# Fitting helices to the β-sheet of a RIO-like kinase

An exposed β-sheet poses an awkward chemical problem. Greasy side chains lie beside charged ones, and backbone groups along its edge need hydrogen bonds. A binder must cover the former without leaving the polar groups stranded. Here a 63-residue minibinder faced such a surface on a RIO-like serine/threonine protein kinase from Bacillales.

Target sequence: MMKETNSSKEYHFIGEGKQGRVFRISPNCCIKVYSEKRHAERERKAYQAAQGSPIIPKLHEYGSNYIIIDYVQGPTLKQYLKEKGYISKSITEQILSLLKEQERLGFTRIDAAVRHIFITEDMNLKLIDLTNCYQHTSSAPRMLLKSLNNMGFLHSFLEHVKGLDPTLYSKWKKMI

Starting binder: DEEDEELLKALAKLMGISVEELKEMIKYYNLKQWAKVVLLLAANGIDDETIEKIAKVIRKKQR

Structure prediction before any mutation:
């Protein structure tokens, strides 16, 4: 699993050795290199199935033990929210849209921590790391909610959700 | 710069070619050729930080 770096405006991922190592190879592309072919094949298939989605990086190339995808320009959502000090209704709406898009794509993991979401200069969200997108998850996005709580934004996030989708708010509130 | 040149020399040595040959080749590398370079470096135990530095040098010379 890749870790967020704390570099200024250059966003890249340094793999931590679980399933792949990631390197920026051009202004617009990064490569993910895998130690096991089965991991490369699994993630490649996820990217192939999700191509065309507004939240998924483009898949440019692949081989038996690597994939090449978009290098997403912009900070992680975690970095963005830390700098803003506040989570807006607009960002909340985009997060909800990202979760709905994961469901539309057929992902069984409808969830993402704020460190795994990128926000582009055009204020669009991108989801990175599809390693576990088909693994089982709960009906509430526990990683998202936990990461927002760790930053002190959970209460305001849920208040926005209450206004935007009261049914979803009620469901999630029972599970936290 | 001087560090960039040393990194290219090390890569060229690993590839068994001159640094001048390497500089000409990387002007025309496509993504598959790039993947082969990264895979070669990884297979030879080069750490992630050094691979990223080499990739950065090569990115400067790409179109």
């Amino acid at each position: 699993m890749m870790k967020e770096t704390n570099s200024s405006k250059e966003y890249h991922f340094i793999g931590e050795g679980k399933q792949g190592r990631v390197f920026r190879i051009s202004p617009n592309c990064c490569i993910k290199v895998y130690s096991e072919k089965r991991h490369a094949e699994r993630e490649r298939k996820a990217y192939q199935a999700a191509q065309g989605s507004p939240i998924i990086p483009k898949l440019h190339e692949y081989g038996s033990n690597y994939i090449i995808i978009d290098y997403v320009q912009g900070p992680t959502l975690k970095q963005y929210l830390k700098e803003k000090g506040y989570i807006s209704k607009s960002i909340t709406e985009q997060i909800l849209s990202l979760l709905k898009e994961q469901e539309r794509l057929g992902f069984t993991r409808i969830d993402a921590a704020v460190r795994h979401i990128f926000i582009t200069e055009d204020m669009n969200l991108k989801l990175i790391d599809l390693t576990n997108c088909y693994q089982h998850t709960s009906s509430a996005p526990r990683m998202l909610l936990k990461s927002l709580n760790n930053m002190g934004f959970l209460h305001s996030f849920l208040e926005h959700v209450k206004g935007l989708d009261p049914t979803l708010y009620s469901k999630w509130k029972k599970m936290i | 710069d001087e560090e960039d040149e040393e990194l290219l020399k090390a890569l060229a040595k690993l590839m068994g070619i001159s640094v001048e040959e390497l500089k000409e080749m990387i002007k025309y590398y496509n993504l598959k050729q790039w993947a082969k370079v990264v895979l070669l470096l990884a297979a030879n135990g080069i750490d992630d930080e050094t691979i990223e530095k080499i990739a950065k040098v090569i990115r400067k010379k790409q179109r």

Every structure and outcome below came from computation, and no assay was run. Each round altered the template, meaning the best design so far, and was compared with it.

## Helix 3 against Glu61 and Tyr66

The first round made K32F. The binder's Lys32 had rested against target Glu61 and formed a salt bridge with it. Predicted affinity decreased, and the variant could not be placed reliably on the target. Phenylalanine cannot pair with a carboxylate, so the lost bridge was a likely cause.

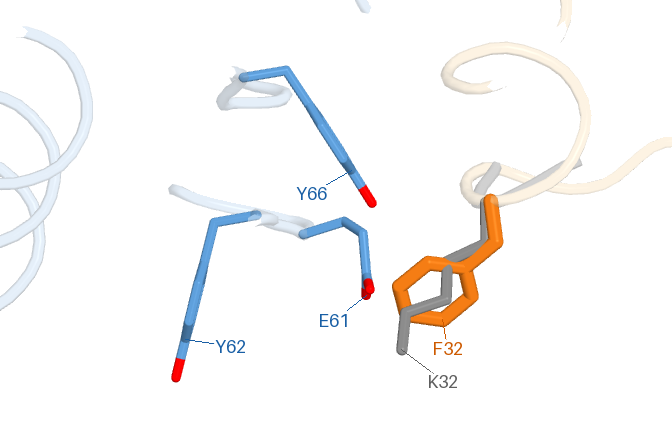
K32F overlaid on the template's pose near Glu61, Tyr62 and Tyr66, with the old side chain gray, the new one orange and target residues blue. These views use one predicted model apiece and draw its polar contacts as dashes; the text follows the consensus of the predictions, so the two can differ.

L39N replaced a binder leucine that lay against target Val33 and Tyr66. This lowered predicted affinity and left the binding geometry uncertain. A short, polar amide was probably a poor cover for those largely nonpolar neighbors. The starting design remained the template.

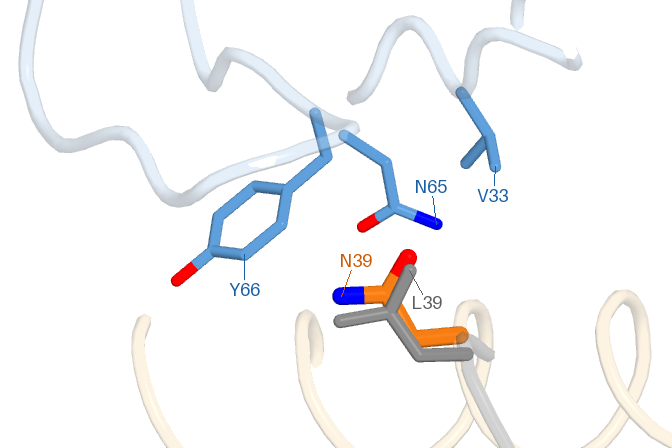
L39N beside target Val33, Asn65 and Tyr66.

## Helix 4 along Phe23 to Ser26

In E52Q, the outgoing binder glutamate had only grazed target Phe23 and Arg24. Predicted affinity increased greatly, and the variant became the template. Gln52 settled against Phe23 and hydrogen-bonded to the backbone of Arg24. The two residues are almost the same size, but glutamine is neutral and can donate a hydrogen bond, which plausibly suited a strand backbone next to an aromatic ring.

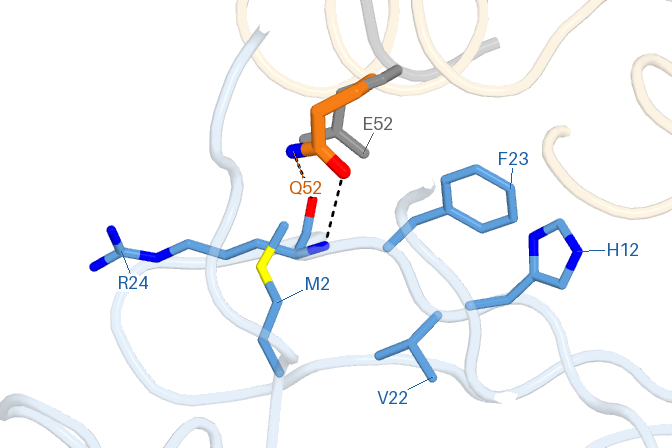
E52Q with target His12, Val22, Phe23 and Arg24.

A55V enlarged a binder alanine that had been in faint contact with target Arg24. A decrease in predicted affinity followed, although Val55 reached target Ile25. The contacts did not explain the loss, but valine's branch next to the backbone may have sat poorly in the helix.

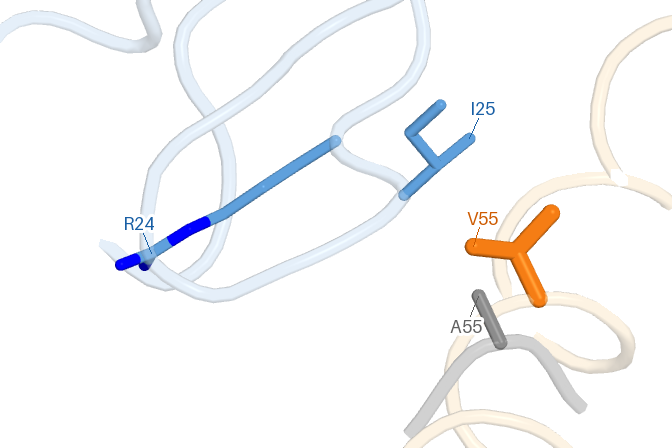
A55V next to target Arg24 and Ile25.

Next came R59K. Binder Arg59 had stretched along target Arg24, Ile25 and Ser26, hydrogen-bonding to the Arg24 backbone despite their like charges. Predicted affinity decreased sharply, with no dependable arrangement of the complex. Lysine kept the charge but lacked arginine's broad, flat end, suggesting that shape mattered here.

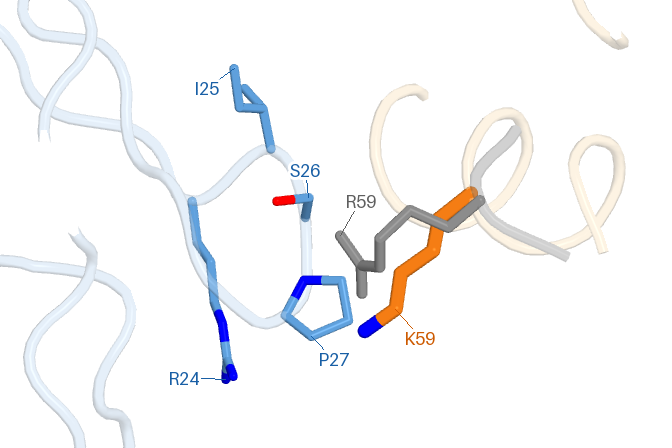
R59K alongside target Arg24, Ile25, Ser26 and Pro27.

## Helix 3 near Ile68 and Val33

L31N changed a binder leucine that touched target Glu61 and Ile68 in the template. The decrease in predicted affinity was large, and the binder's position became unclear. Asparagine resembles leucine in outline, but burying its amide against Ile68 would probably be costly.

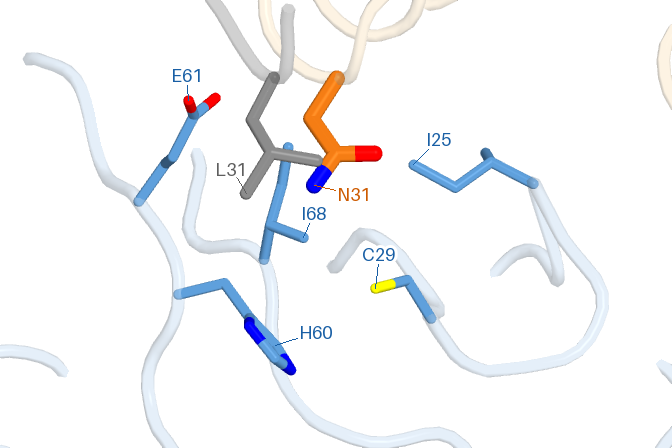
L31N among target Ile25, Cys29, His60, Glu61 and Ile68.

L31I exchanged the same leucine, with the same contacts, for its isomer. Predicted affinity again decreased steeply, and no trustworthy complex emerged. Hydrophobicity alone was therefore insufficient: isoleucine branches closer to the backbone and may not have filled the space as leucine did.

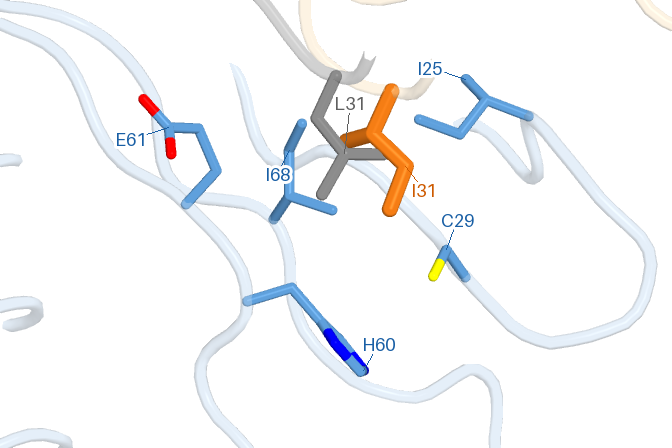
L31I among target Ile25, Cys29, His60, Glu61 and Ile68.

A42E put a carboxylate on the binder where alanine had just brushed target Arg21. It decreased predicted affinity heavily and gave no reliable docked structure. A nearby arginine did not guarantee a useful salt bridge, perhaps because the charge also landed close to nonpolar target Val33.

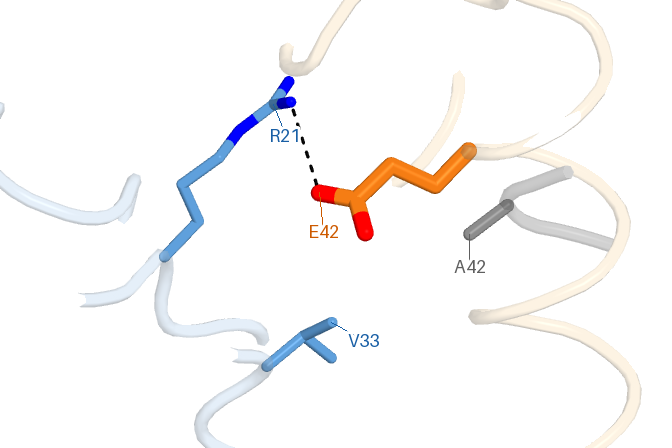
A42E near target Arg21 and Val33.

The following round combined A42I+V57A. Binder Ala42 still had only its slight contact with target Arg21, while Val57 had no consistent partner on the target. Predicted affinity increased, and both substitutions entered the template. Ile42 pressed against Arg21 and Val33, whereas Ala57 stayed out of the interface. Added nonpolar packing was a plausible reason, but the paired change left the credit unassigned.

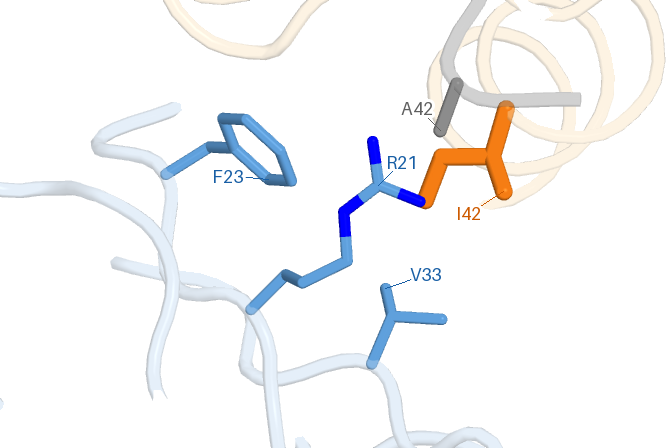
A42I with target Arg21, Phe23 and Val33.

## Around Arg21 and Phe23

D48W replaced the binder aspartate that formed a salt bridge with target Arg21 and leaned on Phe23. Predicted affinity showed a large decrease. Trp48 touched target His12, Arg21 and Phe23, but the bridge was gone, as were Ile42's contact with Arg21 and Gln52's hydrogen bond to Arg24. The bulky ring seemed to have gained surface by disturbing its neighbors.

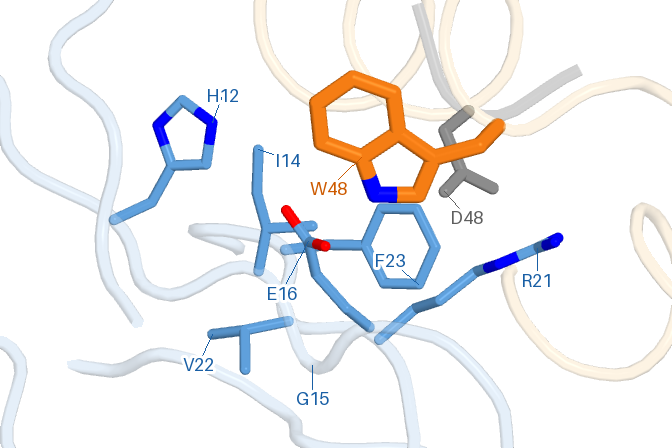
D48W amid target His12, Glu16, Arg21 and Phe23.

I42Q altered the binder isoleucine lying against target Arg21 and Val33. Predicted affinity decreased markedly. Gln42 kept only the Val33 contact, and binder Asp48 now packed against Arg21. Together with the glutamate result, this suggested that position 42 preferred hydrocarbon, which can pack against both valine and the nonpolar stem of arginine.

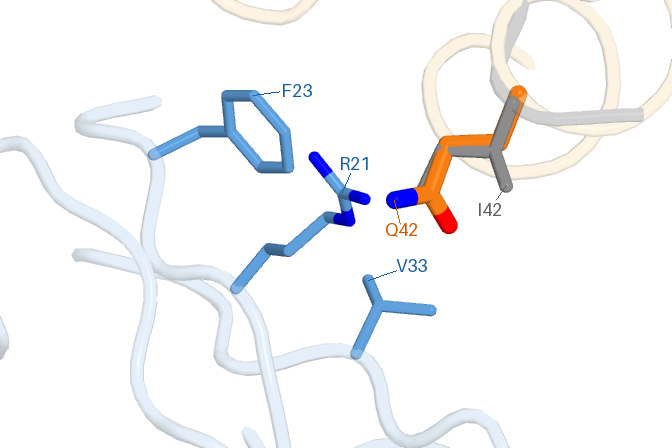
I42Q facing target Arg21, Phe23 and Val33.

Q52E restored the binder's original glutamate in place of the glutamine that touched target Phe23 and bonded to the Arg24 backbone. Predicted affinity decreased, so glutamine stayed. Glu52 lost both interactions and met target Tyr11 instead, supporting the inference that the neutral amide was what suited this spot.

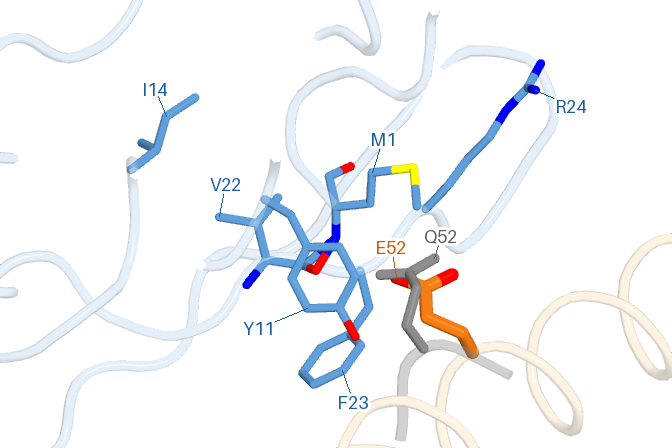
Q52E with target Tyr11, Phe23 and Arg24.

## The rim of the interface

R59W removed the binder arginine that ran along target Arg24 to Ser26, with its backbone hydrogen bond and nearby like charge. An increase in predicted affinity made this the new template. Trp59 lost the hydrogen bond but covered the same residues and reached target Pro27. Relief of repulsion may have helped. Since lysine had fared badly, a broad, flat group seemed to be the useful feature shared by arginine and tryptophan.

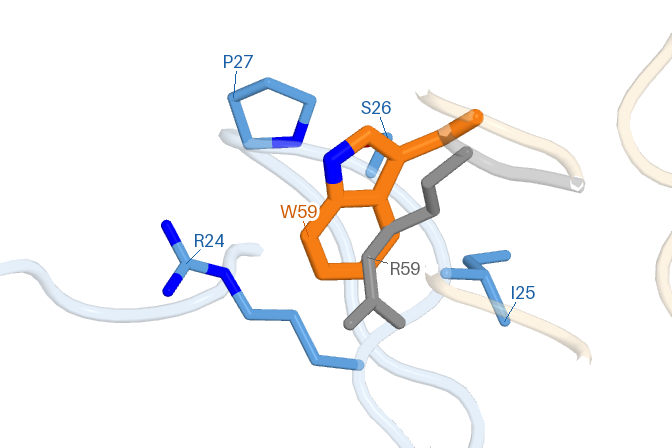
R59W over target Arg24, Ile25, Ser26 and Pro27.

I46V shortened a binder loop residue that by then made only glancing contact with target Arg21. Predicted affinity was essentially unchanged, and the template kept isoleucine. Val46 was equally peripheral, so the missing carbon probably mattered little. Elsewhere, binder Gln52 picked up a contact with target Tyr11.

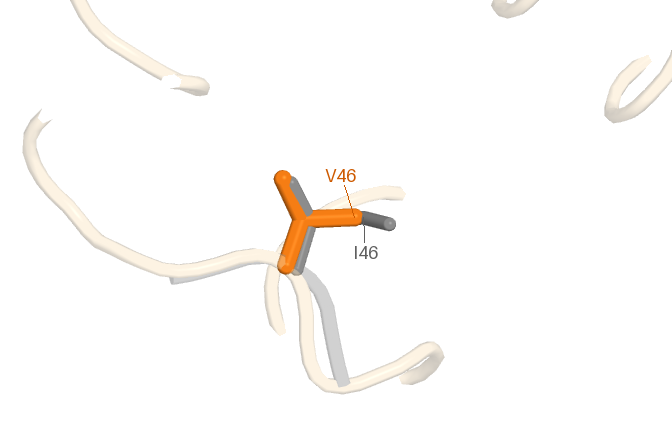
I46V, with no target residue close enough to be drawn.

W34M replaced a binder tryptophan resting on target Ile25. Predicted affinity increased, and the substitution was carried forward. Met34 maintained that contact, while binder Leu31 regained one with target Cys29. The slimmer, more flexible side chain may have let helix 3 seat more closely.

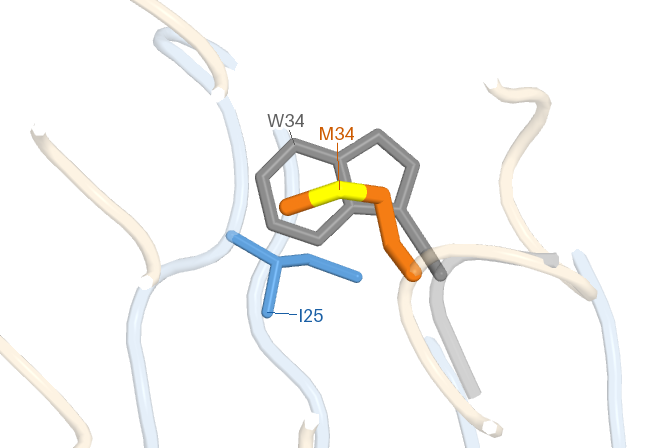
W34M against target Ile25.

D48Y put tyrosine in place of the binder aspartate paired with target Arg21 and touching Phe23. Predicted affinity decreased greatly, and the binder had no well-defined placement. As with tryptophan, the likely cost lay in exchanging a compact charged partner for a large ring.

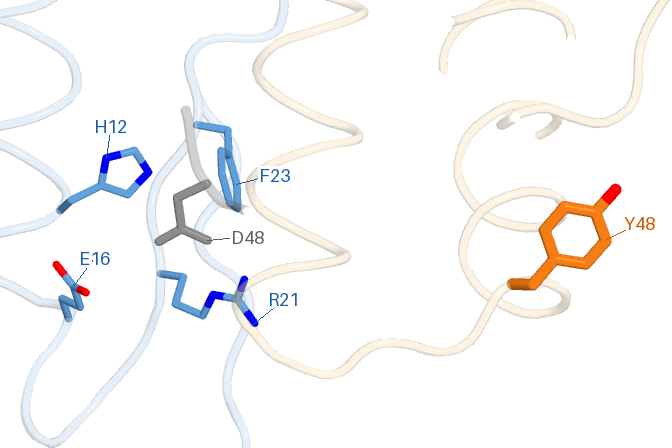
D48Y overlaid on the template's pose near target His12, Glu16, Arg21 and Phe23.

## What the site wants from a binder

The best design carried W34M+A42I+E52Q+V57A+R59W. Its predicted affinity was far above that of the start, and its interface was modelled with confidence.

Final binder: DEEDEELLKALAKLMGISVEELKEMIKYYNLKQMAKVVLLLIANGIDDETIQKIAKAIWKKQR

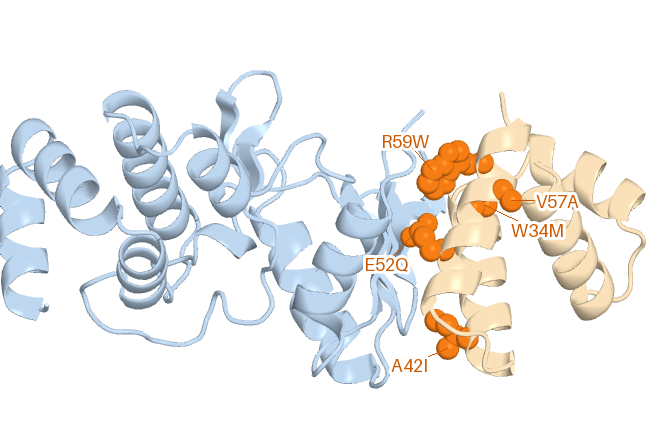
The final complex, with the target pale blue, the binder pale orange and side chains that differ from the start as orange spheres.

On binder helix 3, the predictions favored well-fitted nonpolar side chains: leucine at 31 against target Cys29 and Ile68, methionine at 34 on Ile25, leucine at 39 on Val33 and Tyr66, and isoleucine at 42 between Arg21 and Val33. Binder Ala35, Val38 and Ile51 completed the packing but were never varied.

Around this core, they favored two salt bridges, binder Lys32 to target Glu61 and binder Asp48 to target Arg21. Helix 4 did best with a neutral amide at 52 for the target's Arg24 backbone, a small residue at 55 and a broad ring at 59 reaching Pro27.

The predictions argued against polar side chains at binder positions 31, 39 and 42, aromatic rings in place of either salt bridge, glutamate at 52 and lysine at 59. Branching next to the backbone was also disfavored at 31 and 55, even when the side chain stayed nonpolar.